Scientist: The target is the carrier domain of atrochrysone carboxylic acid synthase from Aspergillus terreus: VDSNSTAARALALVAKEAGMEVTDLQDDAIFANLGVDSLMSLVIAEKFREELGVVVAGSLFLEYPTVGDLKSWLLEYY

The starting binder is a nanobody: QVQLVESGGALVQPGGSLRLSCAASGFTVRTSVMRWYRQAPGKEREWVAYIGVSGSSTSYEDSVKGRFTISRDDARNTVYLQMNSLKPEDTAVYYCAKPGPVIGGEILYSWGQGTQVTVSS

Structure prediction before any mutation:
């Protein structure tokens, strides 16, 4: 099974930056409640660009407030 | 090809109600973030409401909280905006929107053509 998807790699980066495990990122989890603030969002957006080639704005977690939102969008386009 | 068709806009009196529809094709509404925006004459388009992929996740711009409700019908692949207690400042063209791929560093949204809502005393 493909655990190397762009969505899976993106969530691993979020977990690493937020200081948690990927298993803590349930689909209904709200990024703001997980402690992803505006500064952390900018860092994560840069890591998406640098490590995954995924170019997103620092407002990513405003566009996709829950883990499920982001995951579904990444699966659709990456 | 993603297509969004808004309908349901009308002329109503203050205090009235309308339900807007956004019929979608080319993607599954169930698995997409969907938003309503509005644009009043001479103003920038502004966000109104959000409905997320997971269940009942919704949020609203402060001025419409308690008056507007976003919902969806997965079987009809349609998003709704129920608008109650309408005020003249709600007058605008209403658009539904779907986020698309990133082009040139920006998320390229798909938009419908809009539906006009006019609230006049």

Where does it sit?

Colleague: On a patch of helices and loops that includes the target's acidic E63, D69 and E76, aromatic Y64, W73 and Y77, and hydrophobic V55. Both chains are numbered sequentially, without an antibody scheme. Every structure and effect described here is computed rather than measured. Each mutant is compared with the parent, the best design so far.

Scientist: Is the binder improved by G105E?

Colleague: It appears not; predicted binding hardly changes, so the parent stays. In CDR3, glycine and glutamate alike only graze the target's V55 and A57. Elsewhere, binder R35 loses a hydrogen bond to the target's L62 backbone, and binder V53 loses contact with target S72, at no evident net cost.

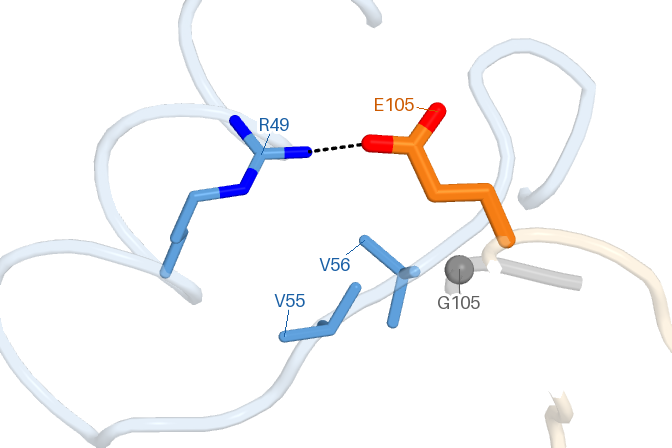
G105E is shown near target R49, V55 and V56, with the old side chain gray, the new one orange and target residues blue. Dashes in these pictures mark polar contacts in a single prediction; the discussion ignores those that don't recur across predictions.

Scientist: Does T31L raise, lower or preserve binding?

Colleague: It raises predicted binding, and this mutant becomes the parent. The CDR1 residue only brushes target S72 before and after, so its own contacts don't explain the gain. Binder V102 does gain packing against target V56, which suggests an indirect effect.

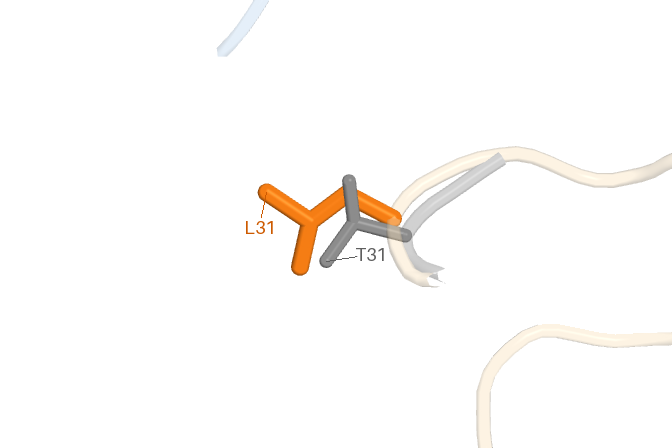
T31L is shown, with no target residue close enough to draw.

Scientist: Does R35V/G100I make it bind better?

Colleague: No, it is predicted to bind far worse, and cannot be placed reliably on the target. In the parent, CDR1's R35 forms a salt bridge with target E63 and hydrogen bonds to the L62 and E63 backbone, which a valine side chain cannot do. CDR3's G100 bonds through its backbone to target W73, and isoleucine might distort the loop there. Either mutation could be responsible.

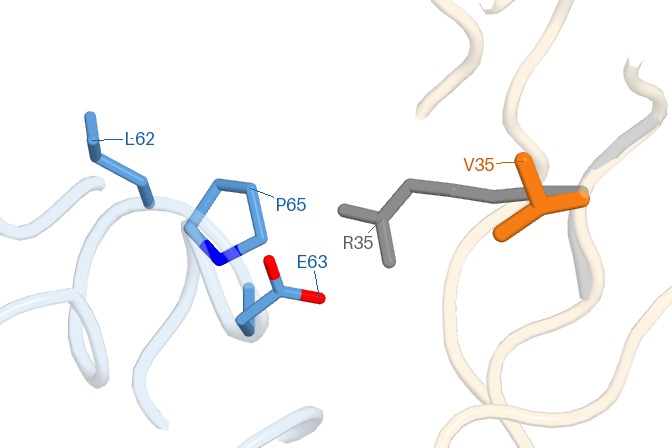
R35V is laid onto the parent's pose, near target L62, E63 and P65.

Scientist: How does G105L compare with the parent?

Colleague: It is expected to bind more weakly. Glycine skims the target's V55 and A57, while leucine skims V56 and A57 without settling against them. Glutamate is tolerated here, so simply losing glycine seems an unlikely cause, and the contacts offer no clear alternative.

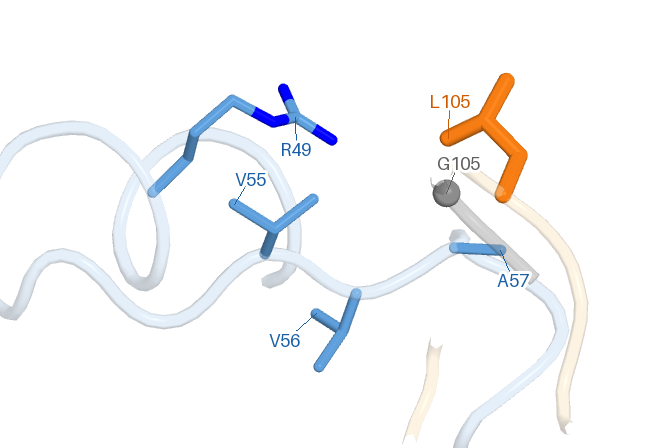
G105L is shown with target R49, V55, V56 and A57.

Scientist: Is the binder improved by L108G?

Colleague: It appears not; predicted binding worsens sharply, and the pose becomes uncertain. L108 in CDR3 has no consistent contact with the target. It may instead support the loop's shape, which a flexible glycine with no side chain would loosen.

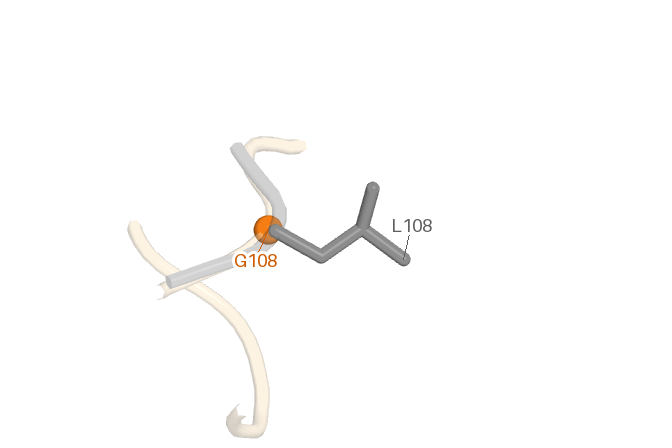
L108G is shown, with no target residue within drawing range.

Scientist: Does Y109H raise, lower or preserve binding?

Colleague: It lowers predicted binding greatly, leaving no dependable pose. Y109 in CDR3 rests against target E63 and hydrogen bonds to it. Histidine can also donate a hydrogen bond, but it is shorter and probably cannot reach as far as the tyrosine hydroxyl.

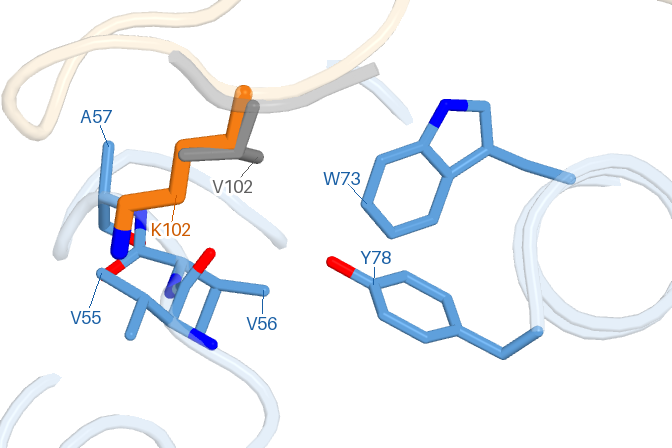
V102K is laid onto the parent's pose, near target V55, V56, A57, W73 and Y78.

Scientist: That question passes over K98L/V102K, which comes just before Y109H. Does this pair make it bind better?

Colleague: No, predicted binding is far worse, with no reliable placement. In CDR3, K98 forms a salt bridge with target E76 and a hydrogen bond to Y77, neither available to leucine's side chain. Binder V102 lies against the target's V55, V56 and W73, a nonpolar surface that probably suits lysine poorly. The two effects cannot be separated, and neither this pair nor Y109H is kept.

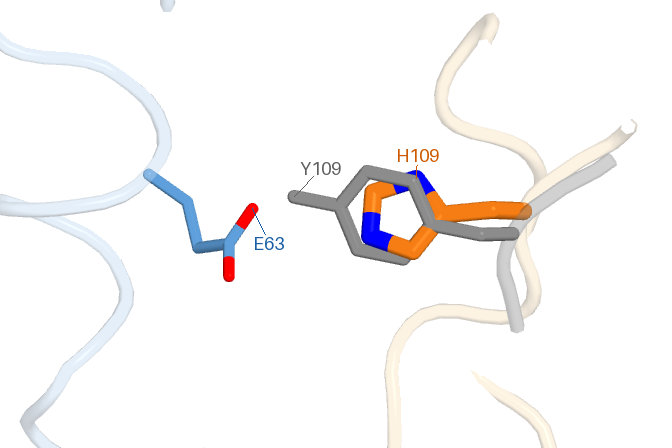
Y109H is shown beside target E63.

Scientist: How does V53I/V102L compare with the parent?

Colleague: It is expected to bind much more weakly, and its position is unresolved. V53 in CDR2 fits against target D69 and S72, with a backbone hydrogen bond to D69, while binder V102 meets target V55, V56 and W73. Both mutations keep the hydrophobic character and add a carbon, so one or both sites may be short of room.

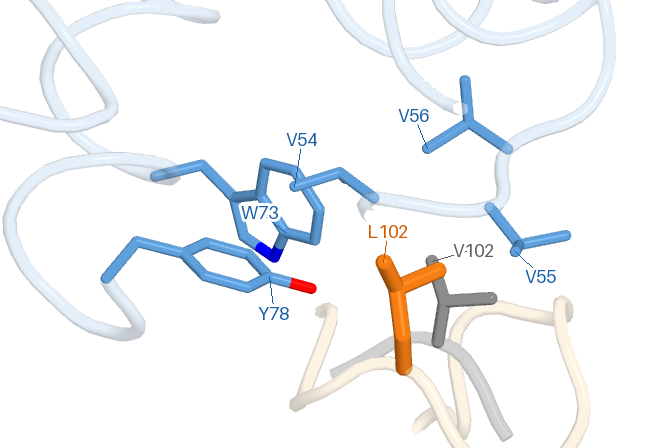
V102L is shown with target V54, V55, V56, W73 and Y78.

Scientist: Is the binder improved by V53N?

Colleague: It appears not; modelled binding falls steeply, and no clear pose remains. Asparagine could in principle keep the backbone bond to target D69. The likelier problem is that a flat, polar amide replaces the branched, nonpolar shape that fits against D69 and S72.

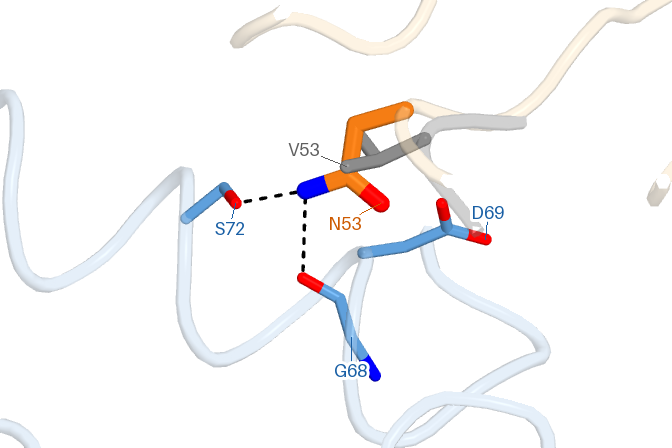
V53N is shown with target G68, D69 and S72.

Scientist: Does R35K/Y50R raise, lower or preserve binding?

Colleague: It lowers predicted binding greatly, with no trustworthy pose. Lysine keeps the charge at binder position 35 but lacks arginine's broad hydrogen-bonding group, which engages target L62 and E63. CDR2's Y50 lies against target P65 and D69 and hydrogen bonds to D69, and arginine removes its ring. Whichever matters more, positive charge alone seems insufficient for this acidic patch.

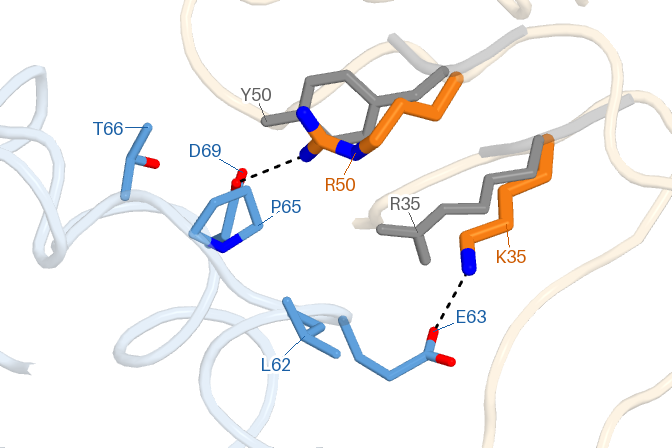
Y50R and R35K are shown with target L62, E63, P65, T66 and D69.

Scientist: Does L31Q/Y109H make it bind better?

Colleague: No, it is predicted to bind far worse, without a settled position. Binder L31 only grazes target S72, whereas Y109 hydrogen bonds to target E63. Y109H alone already produces a large drop, so this says little about glutamine at 31.

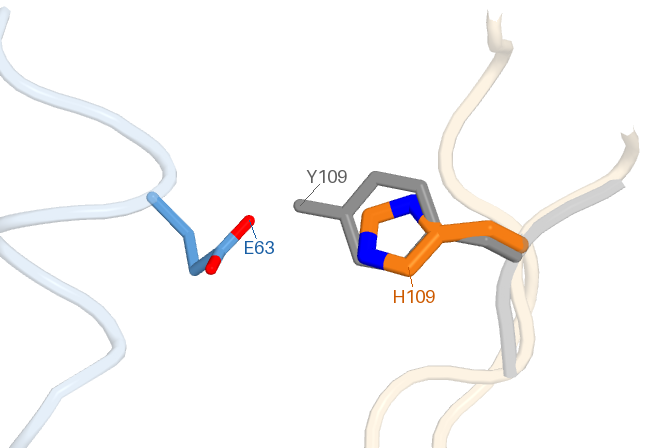
Y109H is shown next to target E63.

Scientist: How does Y50F/G100A compare with the parent?

Colleague: Its predicted binding is much weaker, and its pose is uncertain. Phenylalanine keeps the ring but loses the hydroxyl that can bond to target D69. Alanine adds a methyl where the binder's backbone bonds to target W73, possibly crowding the loop. Either small change could account for the loss.

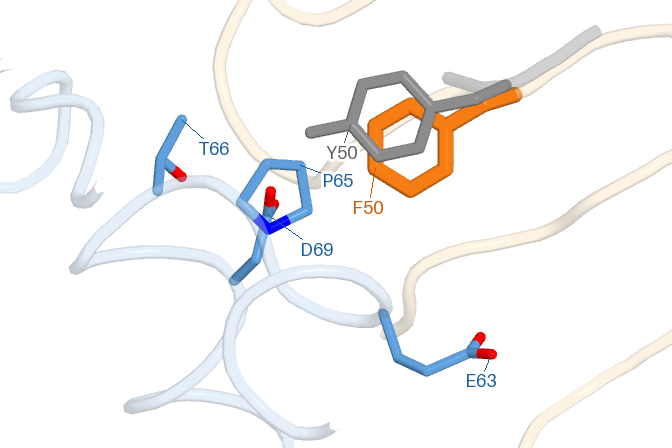
Y50F is shown with target E63, P65, T66 and D69.

Scientist: Is the binder improved by S54Y/I107V?

Colleague: It appears so; predicted binding rises, and both mutations join T31L in the parent. CDR2's S54 touches target D27 and hydrogen bonds to its backbone, while tyrosine only brushes D27 and S72. In CDR3, valine keeps I107's packing against target E63 but gives up Y64. Binder V53 gains contact with target G68, so the interface may settle differently, though neither mutation can be credited alone.

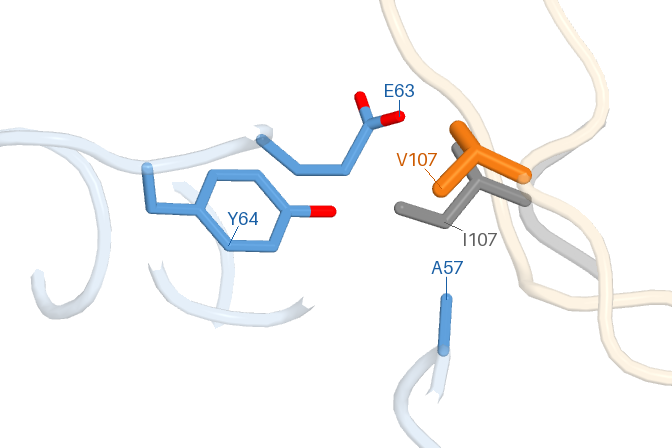
I107V is shown with target A57, E63 and Y64.

Scientist: Does L31E raise, lower or preserve binding?

Colleague: It roughly preserves predicted binding, and the parent keeps leucine. Both residues make only glancing contact with target S72. A charged side chain does about as well as a nonpolar one, so the earlier gain at 31 probably isn't due to hydrophobic packing.

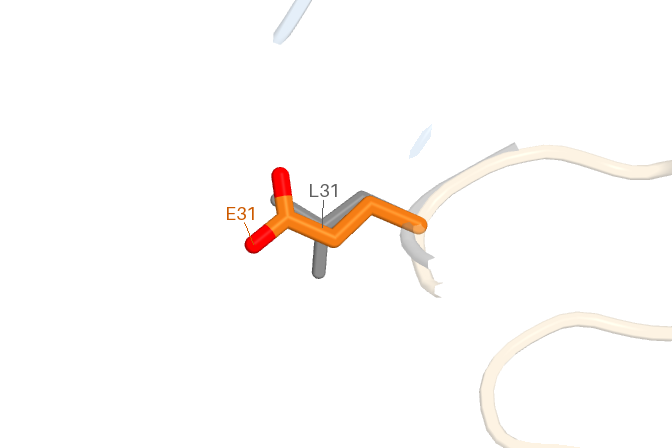
L31E is shown, with no target residue near enough to appear.

Scientist: Does V53L make it bind better?

Colleague: No, computed binding is far worse, with no reliable pose. The parent's valine nestles against target G68, D69 and S72 while its backbone bonds to D69. Leucine is longer and branches farther out. Since asparagine also fares badly, valine's compact shape seems to matter, beyond its being nonpolar.

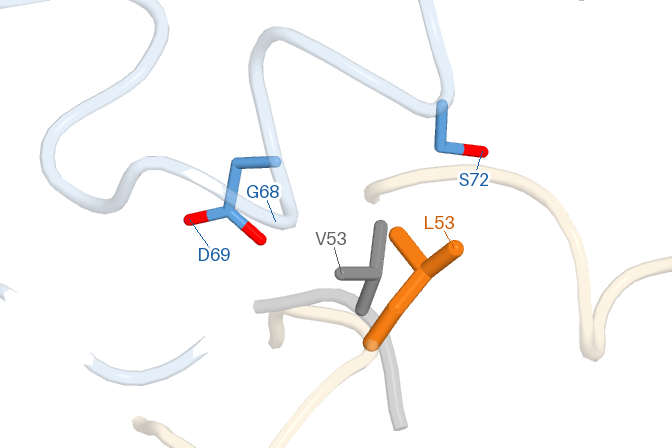
V53L is shown with target G68, D69 and S72.

Scientist: How does V102T compare with the parent?

Colleague: It is predicted to bind more tightly, and becomes the parent. Threonine has nearly valine's shape and keeps the packing against target V55 and V56, while that against W73 is lost. Its hydroxyl may suit a partly exposed position, but no new hydrogen bond to the target explains the gain.

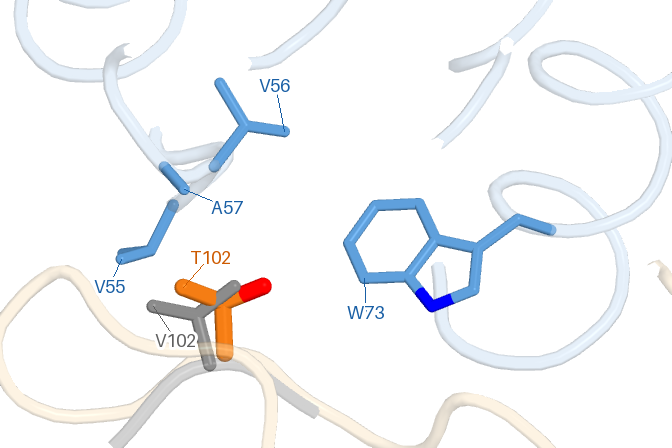
V102T is shown with target V55, V56, A57 and W73.

Scientist: Is the binder improved by Y50W?

Colleague: It appears not; predicted binding worsens. Tryptophan still meets target P65 but loses both the packing and the hydrogen bond with D69, and binder R35 loses its salt bridge to target E63. Binder Y54 gains packing and a hydrogen bond with target D27, apparently too little to compensate.

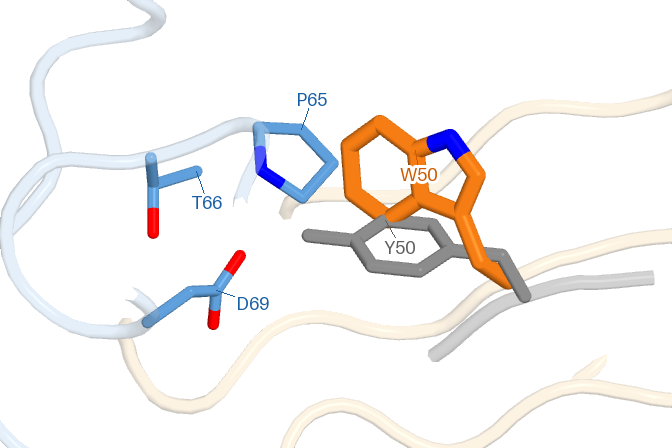
Y50W is shown with target P65, T66 and D69.

Scientist: Does P101I/T102M raise, lower or preserve binding?

Colleague: It lowers predicted binding. In CDR3, isoleucine rests on target Y77 as proline does, while methionine leaves target V55, keeps V56 and reaches A57, L60 and W73. Binder V33 and Y54 gain packing against target Y64 and D27 respectively, but binder R35 loses its bond to the target's L62 backbone. Lost proline rigidity or added bulk may outweigh the extra contacts.

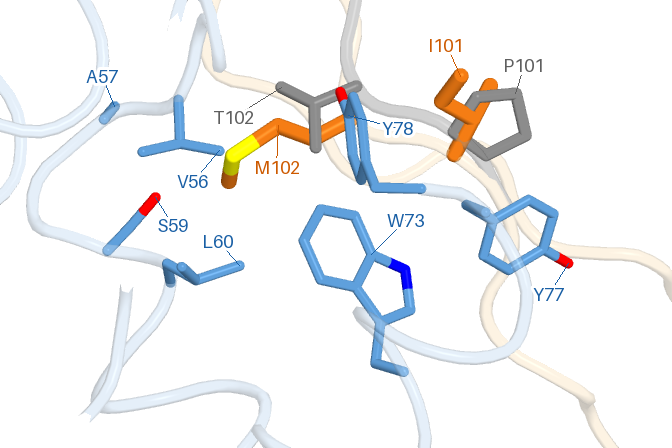
T102M and P101I are shown with target V56, A57, S59, L60, W73, Y77 and Y78.

Scientist: Which design comes out best?

Colleague: The one carrying T31L/S54Y/V102T/I107V. It has a confidently modelled interface and is predicted to bind far better than the start: QVQLVESGGALVQPGGSLRLSCAASGFTVRLSVMRWYRQAPGKEREWVAYIGVYGSSTSYEDSVKGRFTISRDDARNTVYLQMNSLKPEDTAVYYCAKPGPTIGGEVLYSWGQGTQVTVSS

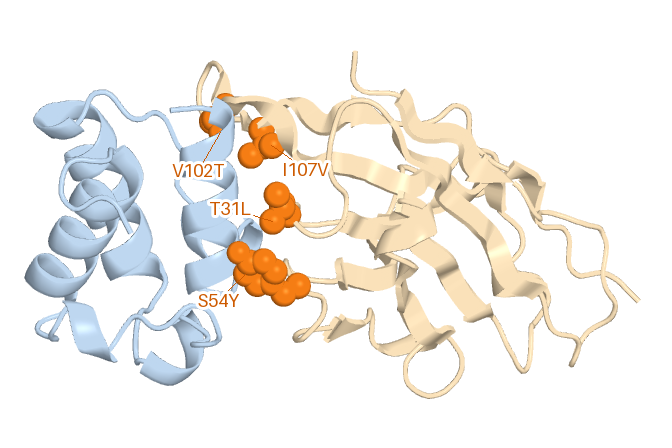
The whole final complex is shown, with the target pale blue, the binder pale orange and side chains that differ from the start as orange spheres.

Scientist: So what does this target want from a binder?

Colleague: The predictions favor well-placed polar partners for its acidic residues: binder R35 and Y109 for target E63, binder Y50 and the V53 backbone for target D69, and binder K98 for target E76. The binder's P99, G100 and P101 meet the target's aromatic Y64, W73 and Y77 through packing and backbone hydrogen bonds. Single mutations support keeping tyrosine at 50 and 109, valine at 53 and leucine at 108, despite that leucine's lack of steady target contact. The case for R35, K98, G100 and P101 rests on contacts and paired mutations.

At binder position 102, the predictions favor small, branched threonine against target V55 and V56. Larger residues there fare worse, though always alongside another mutation. Position 31 accepts leucine or glutamate, 105 accepts glycine or glutamate better than leucine, and Y54 with V107 is favored as a pair. The predictions argue against enlarging closely fitted side chains, swapping the tyrosines at 50 and 109 for other rings, or counting on extra charge or contact to replace a well-aligned hydrogen bond.